Nanobody mutations against a Lacticaseibacillus saccharopine dehydrogenase-like protein

Target sequence: MEQVMPNQDIVFLASSSLVGNQNVVTAMKHTDVQRLIVAGGLGIDDEVAGKFGNWNARMMGDYTPYKQAAKVILDSGLNTTYLRMTWLYDENGNEKYQIVPEGQPLRGTQVTRQAVAKLVTAIVRQPSLYQYANIGVVEPGTEWDKPSFY

Starting nanobody, numbered sequentially along its chain: DVQLVESGGGLVQPGGSLRLSCAYSGSTSNVNFVDWYRQAPGKERELVAGIHRYKGETADSTNYADSVKGRFTISRDSAKNTVYLQMNSLKPEDTAVYYCNARVSIGPDVRLYWGQGTQVTVSS

A model of the two together, with the target as the first chain:
């Protein structure tokens, strides 16, 4: 039975390893599932600006593994929304987020897990949002030198 | 997960000294950012001192609240997975429950862990 269901199948990936990401890409291509949402991280495009960029580099260290893991996804040809999430924390009642387009500096230092979940839910409900996209996700009004919880 | 246990609190006269310990256990390889906070009755929890290690650095960075500088010293014994707060020249205003906190990150994904607290009372 090869009949595809009328709803679009979507994979959500919260992995950052090169090998793990490649395995998911391979499995999706084998099963002909095209829509992918990846919870990734800031800085894979060297886009983290200002004093925050310096602090982030000091915290994250060698970016090579993160960039390699992202490249496997971004070069896959799958219909991907890659989320370059800034520093994640929890705050009850805070679901605010702002999208940073590819090619723009990323200045927001933090975003709640709840806010990211809200964005992911919106994409699942309307899969045409952010197709073939590499977008930053930050909390508006957090353009500081480092996250408030550091 | 990381577990934090504070110890060393007690009753002390003004001008006295105490040493608090924060022992951390569990997944300890990423416990690089450890702070002491305190909370006096009716007040919000406030930072007292922090000891932090960044990736690729061989030395800890420390910071202190203005109210404790010169009197309190934070230190780490990595072999024992323990952070200390040496508190000298104690004042009645230092009376509080003292909490140890760790910030543990895997990439930009951060979890905060708290101990249960230890009481410090400075009274004649």
């Amino acid at each position: 039975m090869e009949q595809v269901m009328p709803n679009q199948d979507i994979v959500f990936l919260a992995s950052s390893s090169l090998v793990g990401n490649q395995n998911v890409v391979t499995a999706m291509k084998h099963t002909d599932v095209q829509r992918l949402i990846v919870a990734g991280g800031l800085g894979i495009d060297d886009e983290v600006a200002g004093k925050f960029g310096n602090w982030n580099a000091r915290m994250m260290g060698d970016y090579t593994p993160y960039k390699q893991a992202a490249k496997v996804i971004l070069d896959s040809g799958l219909n991907t929304t890659y989320l370059r999430m800034t520093w994640l924390y929890d705050e009850n009642g805070n679901e605010k987020y702002q999208i940073v387009p590819e090619g723009q500096p990323l200045r927001g230092t933090q975003v709640t897990r709840q806010a990211v979940a809200k964005l992911v839910t919106a994409i699942v409900r309307q899969p045409s949002l952010y197709q073939y996209a590499n977008i930053g996700v930050v909390e508006p009004g957090t353009e500081w030198d480092k996250p408030s919880f550091y | 997960d990381v577990q934090l246990v504070e110890s060393g609190g007690g009753l002390v006269q003004p001008g006295g000294s105490l040493r608090l310990s924060c022992a951390y256990s569990g997944s300890t390889s990423n416990v690089n950012f450890v702070d002491w906070y305190r909370q006096a009755p009716g007040k919000e929890r406030e930072l007292v001192a922090g000891i932090h290690r960044y990736k690729g650095e061989t030395a800890d960075s420390t910071n202190y609240a203005d109210s404790v500088k010169g009197r309190f010293t934070i230190s780490r014994d990595s072999a024992k997975n323990t952070v200390y707060l040496q508190m000298n020249s104690l004042k009645p205003e230092d009376t509080a429950v003292y909490y140890c906190n760790a910030r543990v990150s895997i990439g930009p994904d951060v979890r905060l862990y708290w101990g249960q607290g230890t009481q410090v009372t400075v009274s004649s």

Every structure and binding outcome described here is a computational prediction, not a measurement.

1. Problem: The nanobody's K55, in CDR2, only grazes target residues R58, M59, M60, G61 and Y66. What does K55P do? Solution: It is predicted to boost binding, and this variant becomes the parent sequence. P55 rests against M59, while the nanobody's Y54 gains packing and a hydrogen bond with target W55, and its V110 gains a backbone hydrogen bond with target L88. Proline may stiffen the loop in a suitable shape.

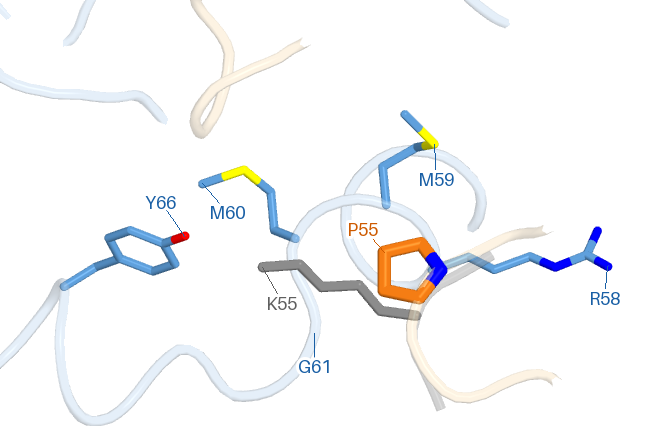
K55P with target R58, M59, M60, G61 and Y66, showing the old side chain in gray, the new one in orange and target residues in blue. Dashes in these pictures mark polar contacts in a single prediction; the text counts only contacts that most of the models share.

2. Problem: In CDR3, R103 hydrogen-bonds to the target's F149 backbone and lies against Y150, while G107 skims target M60, Y66 and W87. How does R103D/G107A fare? Solution: It comes out far behind in the prediction, with no reliable placement on the target. A short, acidic aspartate probably cannot replace arginine's hydrogen bond, but either mutation could be responsible.

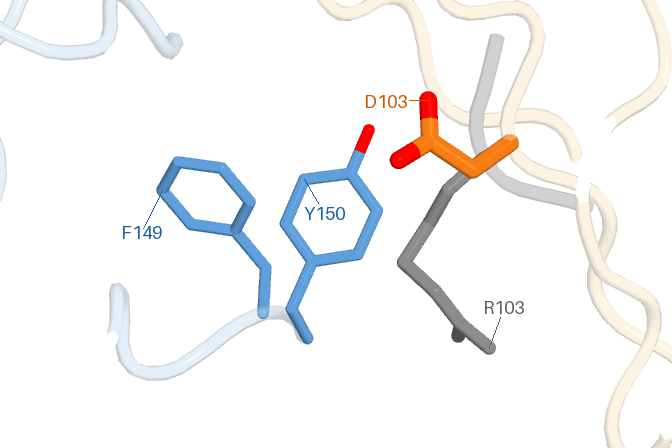
R103D, overlaid on the parent's pose, with target F149 and Y150.

3. Problem: The nanobody's P55 rests against target M59. What follows from P55V? Solution: The variant is a poorer predicted binder. Valine instead touches target G61 and forms a backbone hydrogen bond with R58, which apparently does not make up for proline's rigidity or its M59 contact.

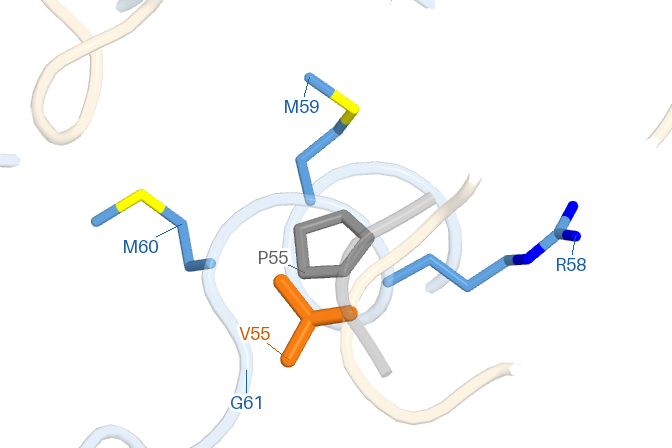
P55V with target R58, M59, M60 and G61.

4. Problem: F33, in CDR1, contacts target M59 and Y150, and the nanobody's R103 engages Y150 and the F149 backbone. What does F33L/R103D do? Solution: It is predicted to diminish binding greatly, and no trustworthy complex emerges. Both variants carrying R103D fare badly, which casts suspicion on aspartate but leaves leucine's own effect unknown.

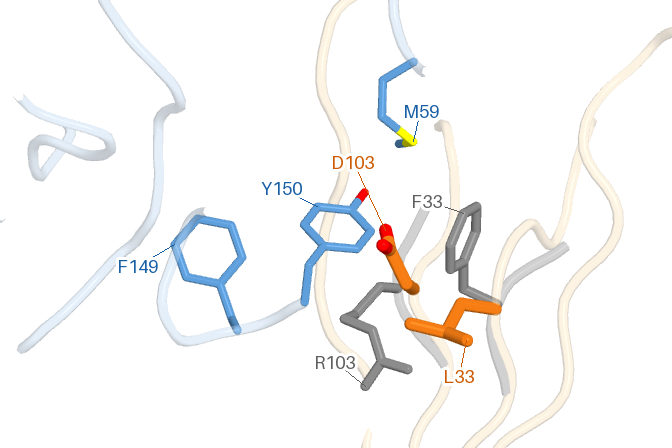
F33L/R103D, overlaid on the parent's pose, with target M59, F149 and Y150.

5. Problem: Y54, in CDR2, lies against target W55, R58 and M59 and hydrogen-bonds to W55. How does Y54R compare? Solution: This is a far poorer predicted binder, whose position on the target is uncertain. Arginine gives up the aromatic ring and may be repelled by the positive charge of R58.

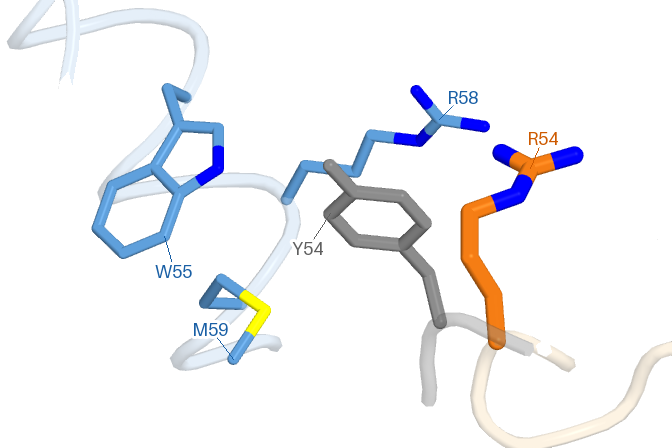
Y54R, overlaid on the parent's pose, with target W55, R58 and M59.

6. Problem: D109, in CDR3, touches target L88 and forms a salt bridge with R113. What happens with D109W? Solution: The prediction puts it far behind the parent sequence. Tryptophan reaches target A14, M85 and L88, but the salt bridge is gone. The nanobody also loses V110's backbone bond to L88 and R111's packing against R113, suggesting that the bulky ring unsettles the loop.

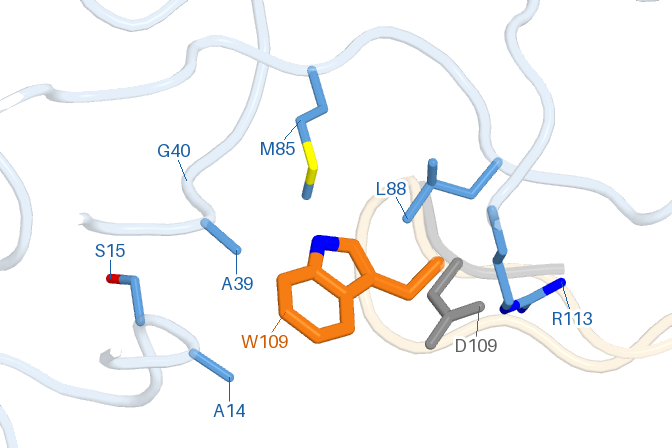
D109W with target A14, S15, A39, G40, M85, L88 and R113.

7. Problem: P108, in CDR3, sits against target L42, M60 and W87 and shares a backbone hydrogen bond with L88. What does P108Y change? Solution: The variant comes out about level in the prediction and is not kept. Tyrosine retains the L88 bond, contacts target G40, G41, L42, M85, W87 and L88, and hydrogen-bonds to the glycine backbones. A large ring evidently fits, but the cost of burying its hydroxyl, or the missing M60 contact, may cancel the gain.

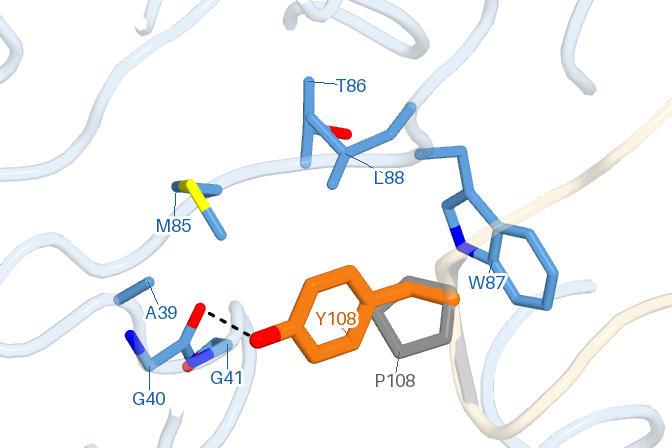
P108Y with target A39, G40, G41, M85, T86, W87 and L88.

8. Problem: The nanobody's F33 leans on target M59 and Y150. What is the effect of F33Y? Solution: Binding is predicted to diminish sharply, and the complex cannot be modelled with confidence. The only addition is a hydroxyl, which may be poorly accommodated on this largely nonpolar patch.

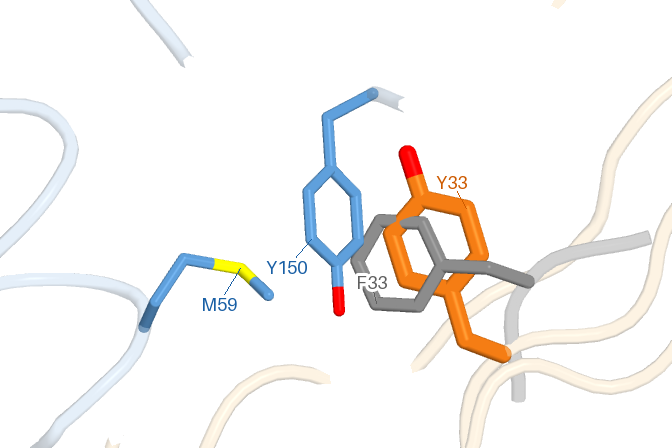
F33Y with target M59 and Y150.

9. Problem: R111, in CDR3, lies against target R113, bringing like charges together. How does R111D fare? Solution: Predicted binding is essentially unchanged, so the parent sequence keeps arginine. Aspartate does form a salt bridge with R113, and the contacts do not explain why this brings no advantage.

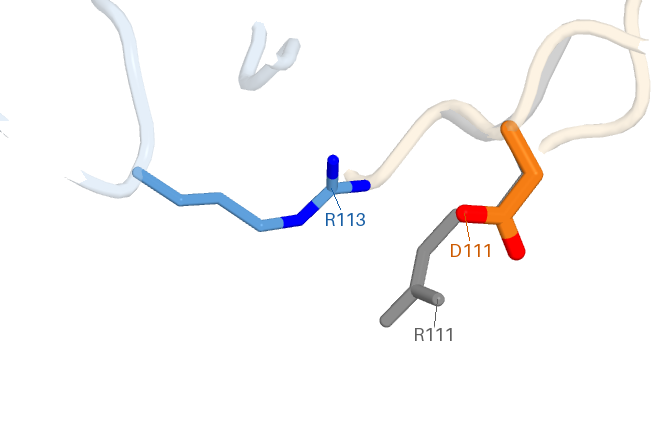
R111D with target R113.

10. Problem: The nanobody's R103 hydrogen-bonds to the target's F149 backbone and touches Y150. What does R103K do? Solution: It comes out ahead in the prediction and joins K55P in the parent sequence. Lysine preserves those interactions and also packs against F149. Its slimmer tip may fit better beside the aromatic rings while still donating the hydrogen bond.

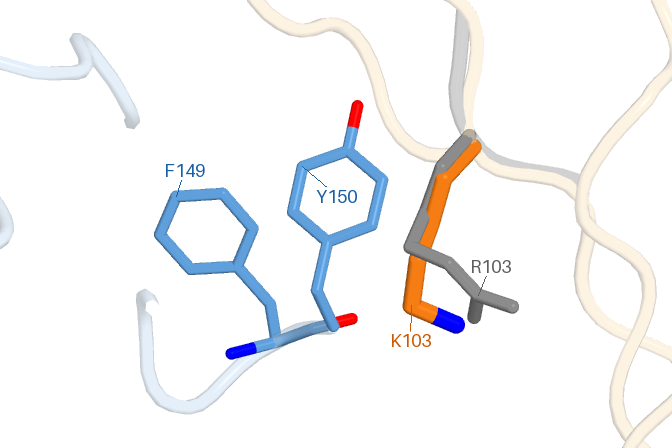
R103K with target F149 and Y150.

11. Problem: The nanobody's F33 contacts target M59 and Y150. Its V110, in CDR3, nestles against target W87, F149 and Y150, with hydrogen bonds from its backbone to L88 and R113. What follows from F33R/V110S? Solution: The result is a poorer predicted binder. R33 keeps only Y150. S110 retains W87 and the R113 bond and hydrogen-bonds to Y150, but loses the other packing and the L88 bond. Elsewhere, nanobody H52 meets target M59, P55 meets target G61 and S61 hydrogen-bonds to target R58, while K103 stops packing against F149. Reduced hydrophobic contact is a plausible cause, though the mutations' effects cannot be separated.

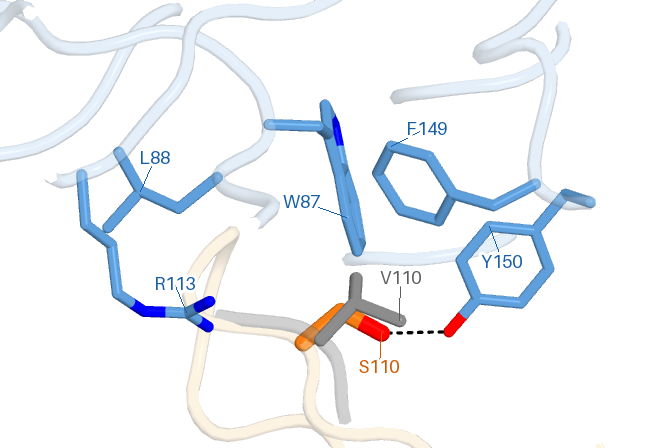
V110S with target W87, L88, R113, F149 and Y150.

12. Problem: S105, in CDR3, makes only glancing contact with target M59, W87 and Y150. How does S105L compare? Solution: It falls far behind in the prediction, with no dependable binding arrangement. Despite the hydrophobic neighbours, there may be too little room for leucine, or the loop's shape may depend on serine.

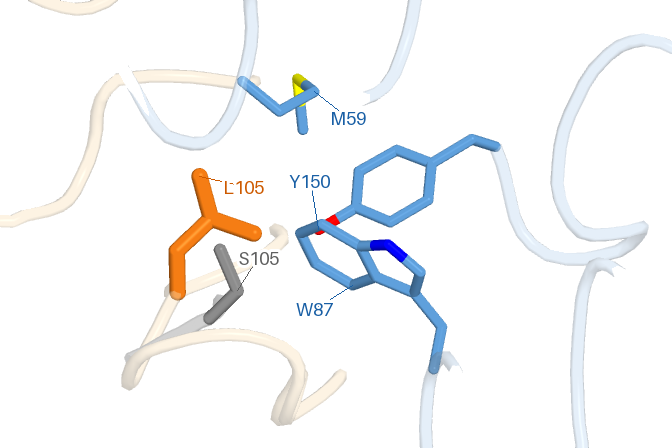
S105L with target M59, W87 and Y150.

13. Problem: In the model of the current parent sequence, Y54 rests on target R58 and M59. What happens with Y54F? Solution: The variant is about as good a predicted binder and is not carried forward. Phenylalanine contacts target W55, R58 and M59, suggesting that the ring matters more than the hydroxyl.

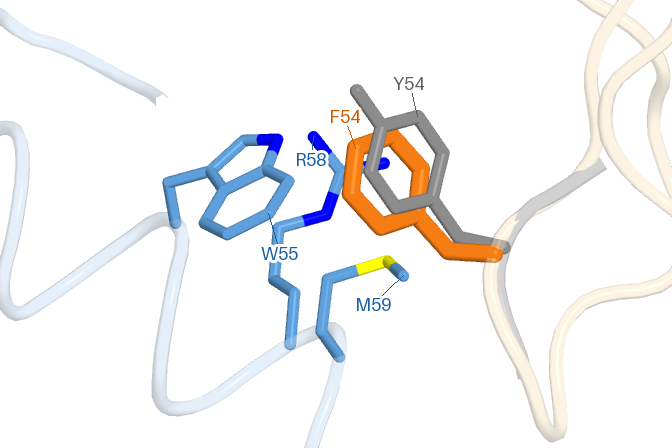
Y54F with target W55, R58 and M59.

14. Problem: With the nanobody's Y54 still against target R58 and M59, what does Y54H do? Solution: This mutation is predicted to diminish binding. Histidine touches the same residues, and nanobody S61 gains a hydrogen bond to R58, so the contacts alone do not explain the decline. A smaller, more polar ring may cover this surface less well.

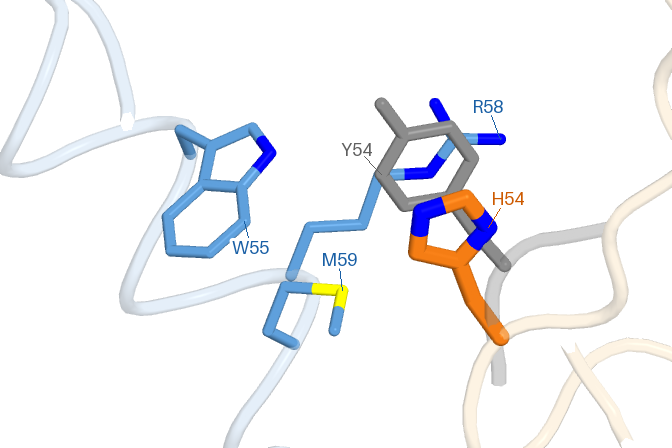
Y54H with target W55, R58 and M59.

15. Problem: Y54D replaces the same tyrosine beside target R58 and M59 with an acidic residue. How does it fare? Solution: It is a much poorer predicted binder and cannot be placed reliably. Any attraction to R58 seems insufficient to replace aromatic packing, consistent with only phenylalanine matching tyrosine here.

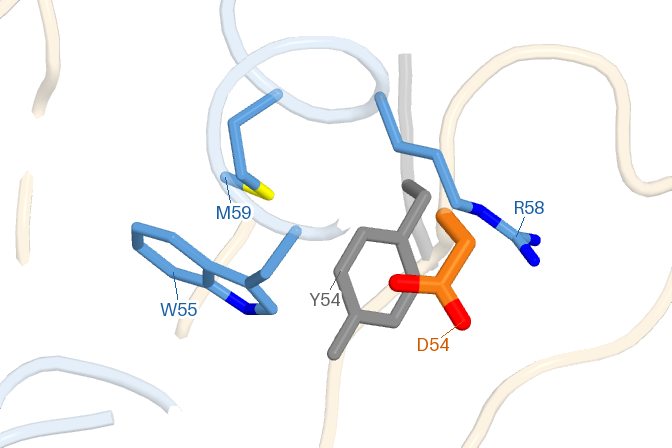
Y54D with target W55, R58 and M59.

16. Problem: In CDR3, P108 contacts target L42, M60 and W87 and bonds to the L88 backbone, while L112 touches target F149. What does P108F/L112M do? Solution: The variant comes out ahead in the prediction and becomes the parent sequence. F108 keeps proline's interactions and adds packing with target G40, G41, M85 and L88, while M112 spans target Y89 and F149. Phenylalanine may benefit from filling the site without tyrosine's hydroxyl, but neither mutation is tested alone, so the gain could come from either or both.

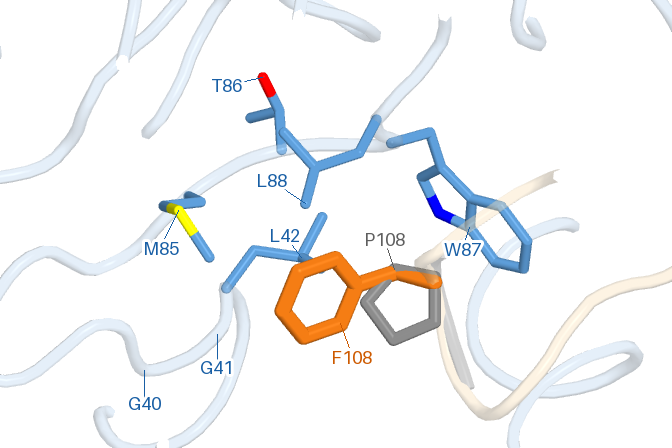
P108F with target G40, G41, L42, M85, T86, W87 and L88.

The best design overall carries K55P/R103K/P108F/L112M. It is a far better predicted binder than the starting nanobody, and its interface is modelled with confidence.

Final sequence: DVQLVESGGGLVQPGGSLRLSCAYSGSTSNVNFVDWYRQAPGKERELVAGIHRYPGETADSTNYADSVKGRFTISRDSAKNTVYLQMNSLKPEDTAVYYCNAKVSIGFDVRMYWGQGTQVTVSS

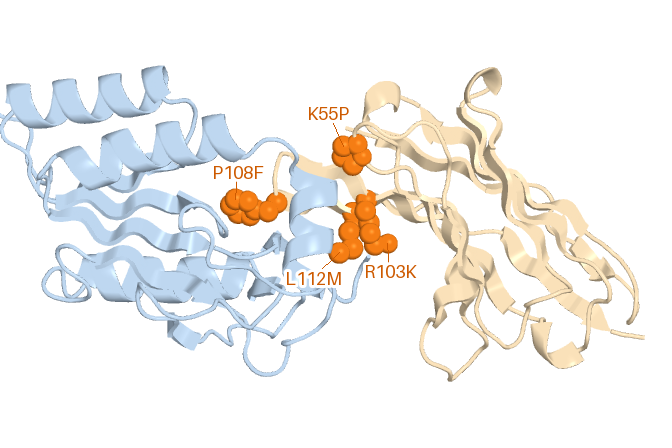
The whole final complex, with the target in pale blue, the nanobody in pale orange and side chains that differ from the start as orange spheres.

The predictions favor a binder that covers this target's hydrophobic surfaces and anchors itself with well-placed polar bonds. Along the target helix bearing W55, R58 and M59, they favor tyrosine or phenylalanine at nanobody position 54 and proline at 55. The nanobody's E57 forms a salt bridge with R58, though no variant tests it, and its F33 links target M59 and Y150.

In CDR3, the favored pattern is lysine at 103 for the target's F149 backbone, a small serine at 105, and aspartate at 109 for target R113. Valine at 110 lies against target W87, F149 and Y150, and the backbones of positions 108 and 110 pair with target L88. Phenylalanine at 108 together with methionine at 112 extends the nonpolar contact.

The predictions argue against charged residues or histidine at 54, tyrosine at 33, valine at 55, leucine at 105 and tryptophan at 109, as well as F33R/V110S and the combinations containing R103D. An extra hydrogen bond or salt bridge, as with tyrosine at 108 or aspartate at 111, does not by itself ensure better predicted binding.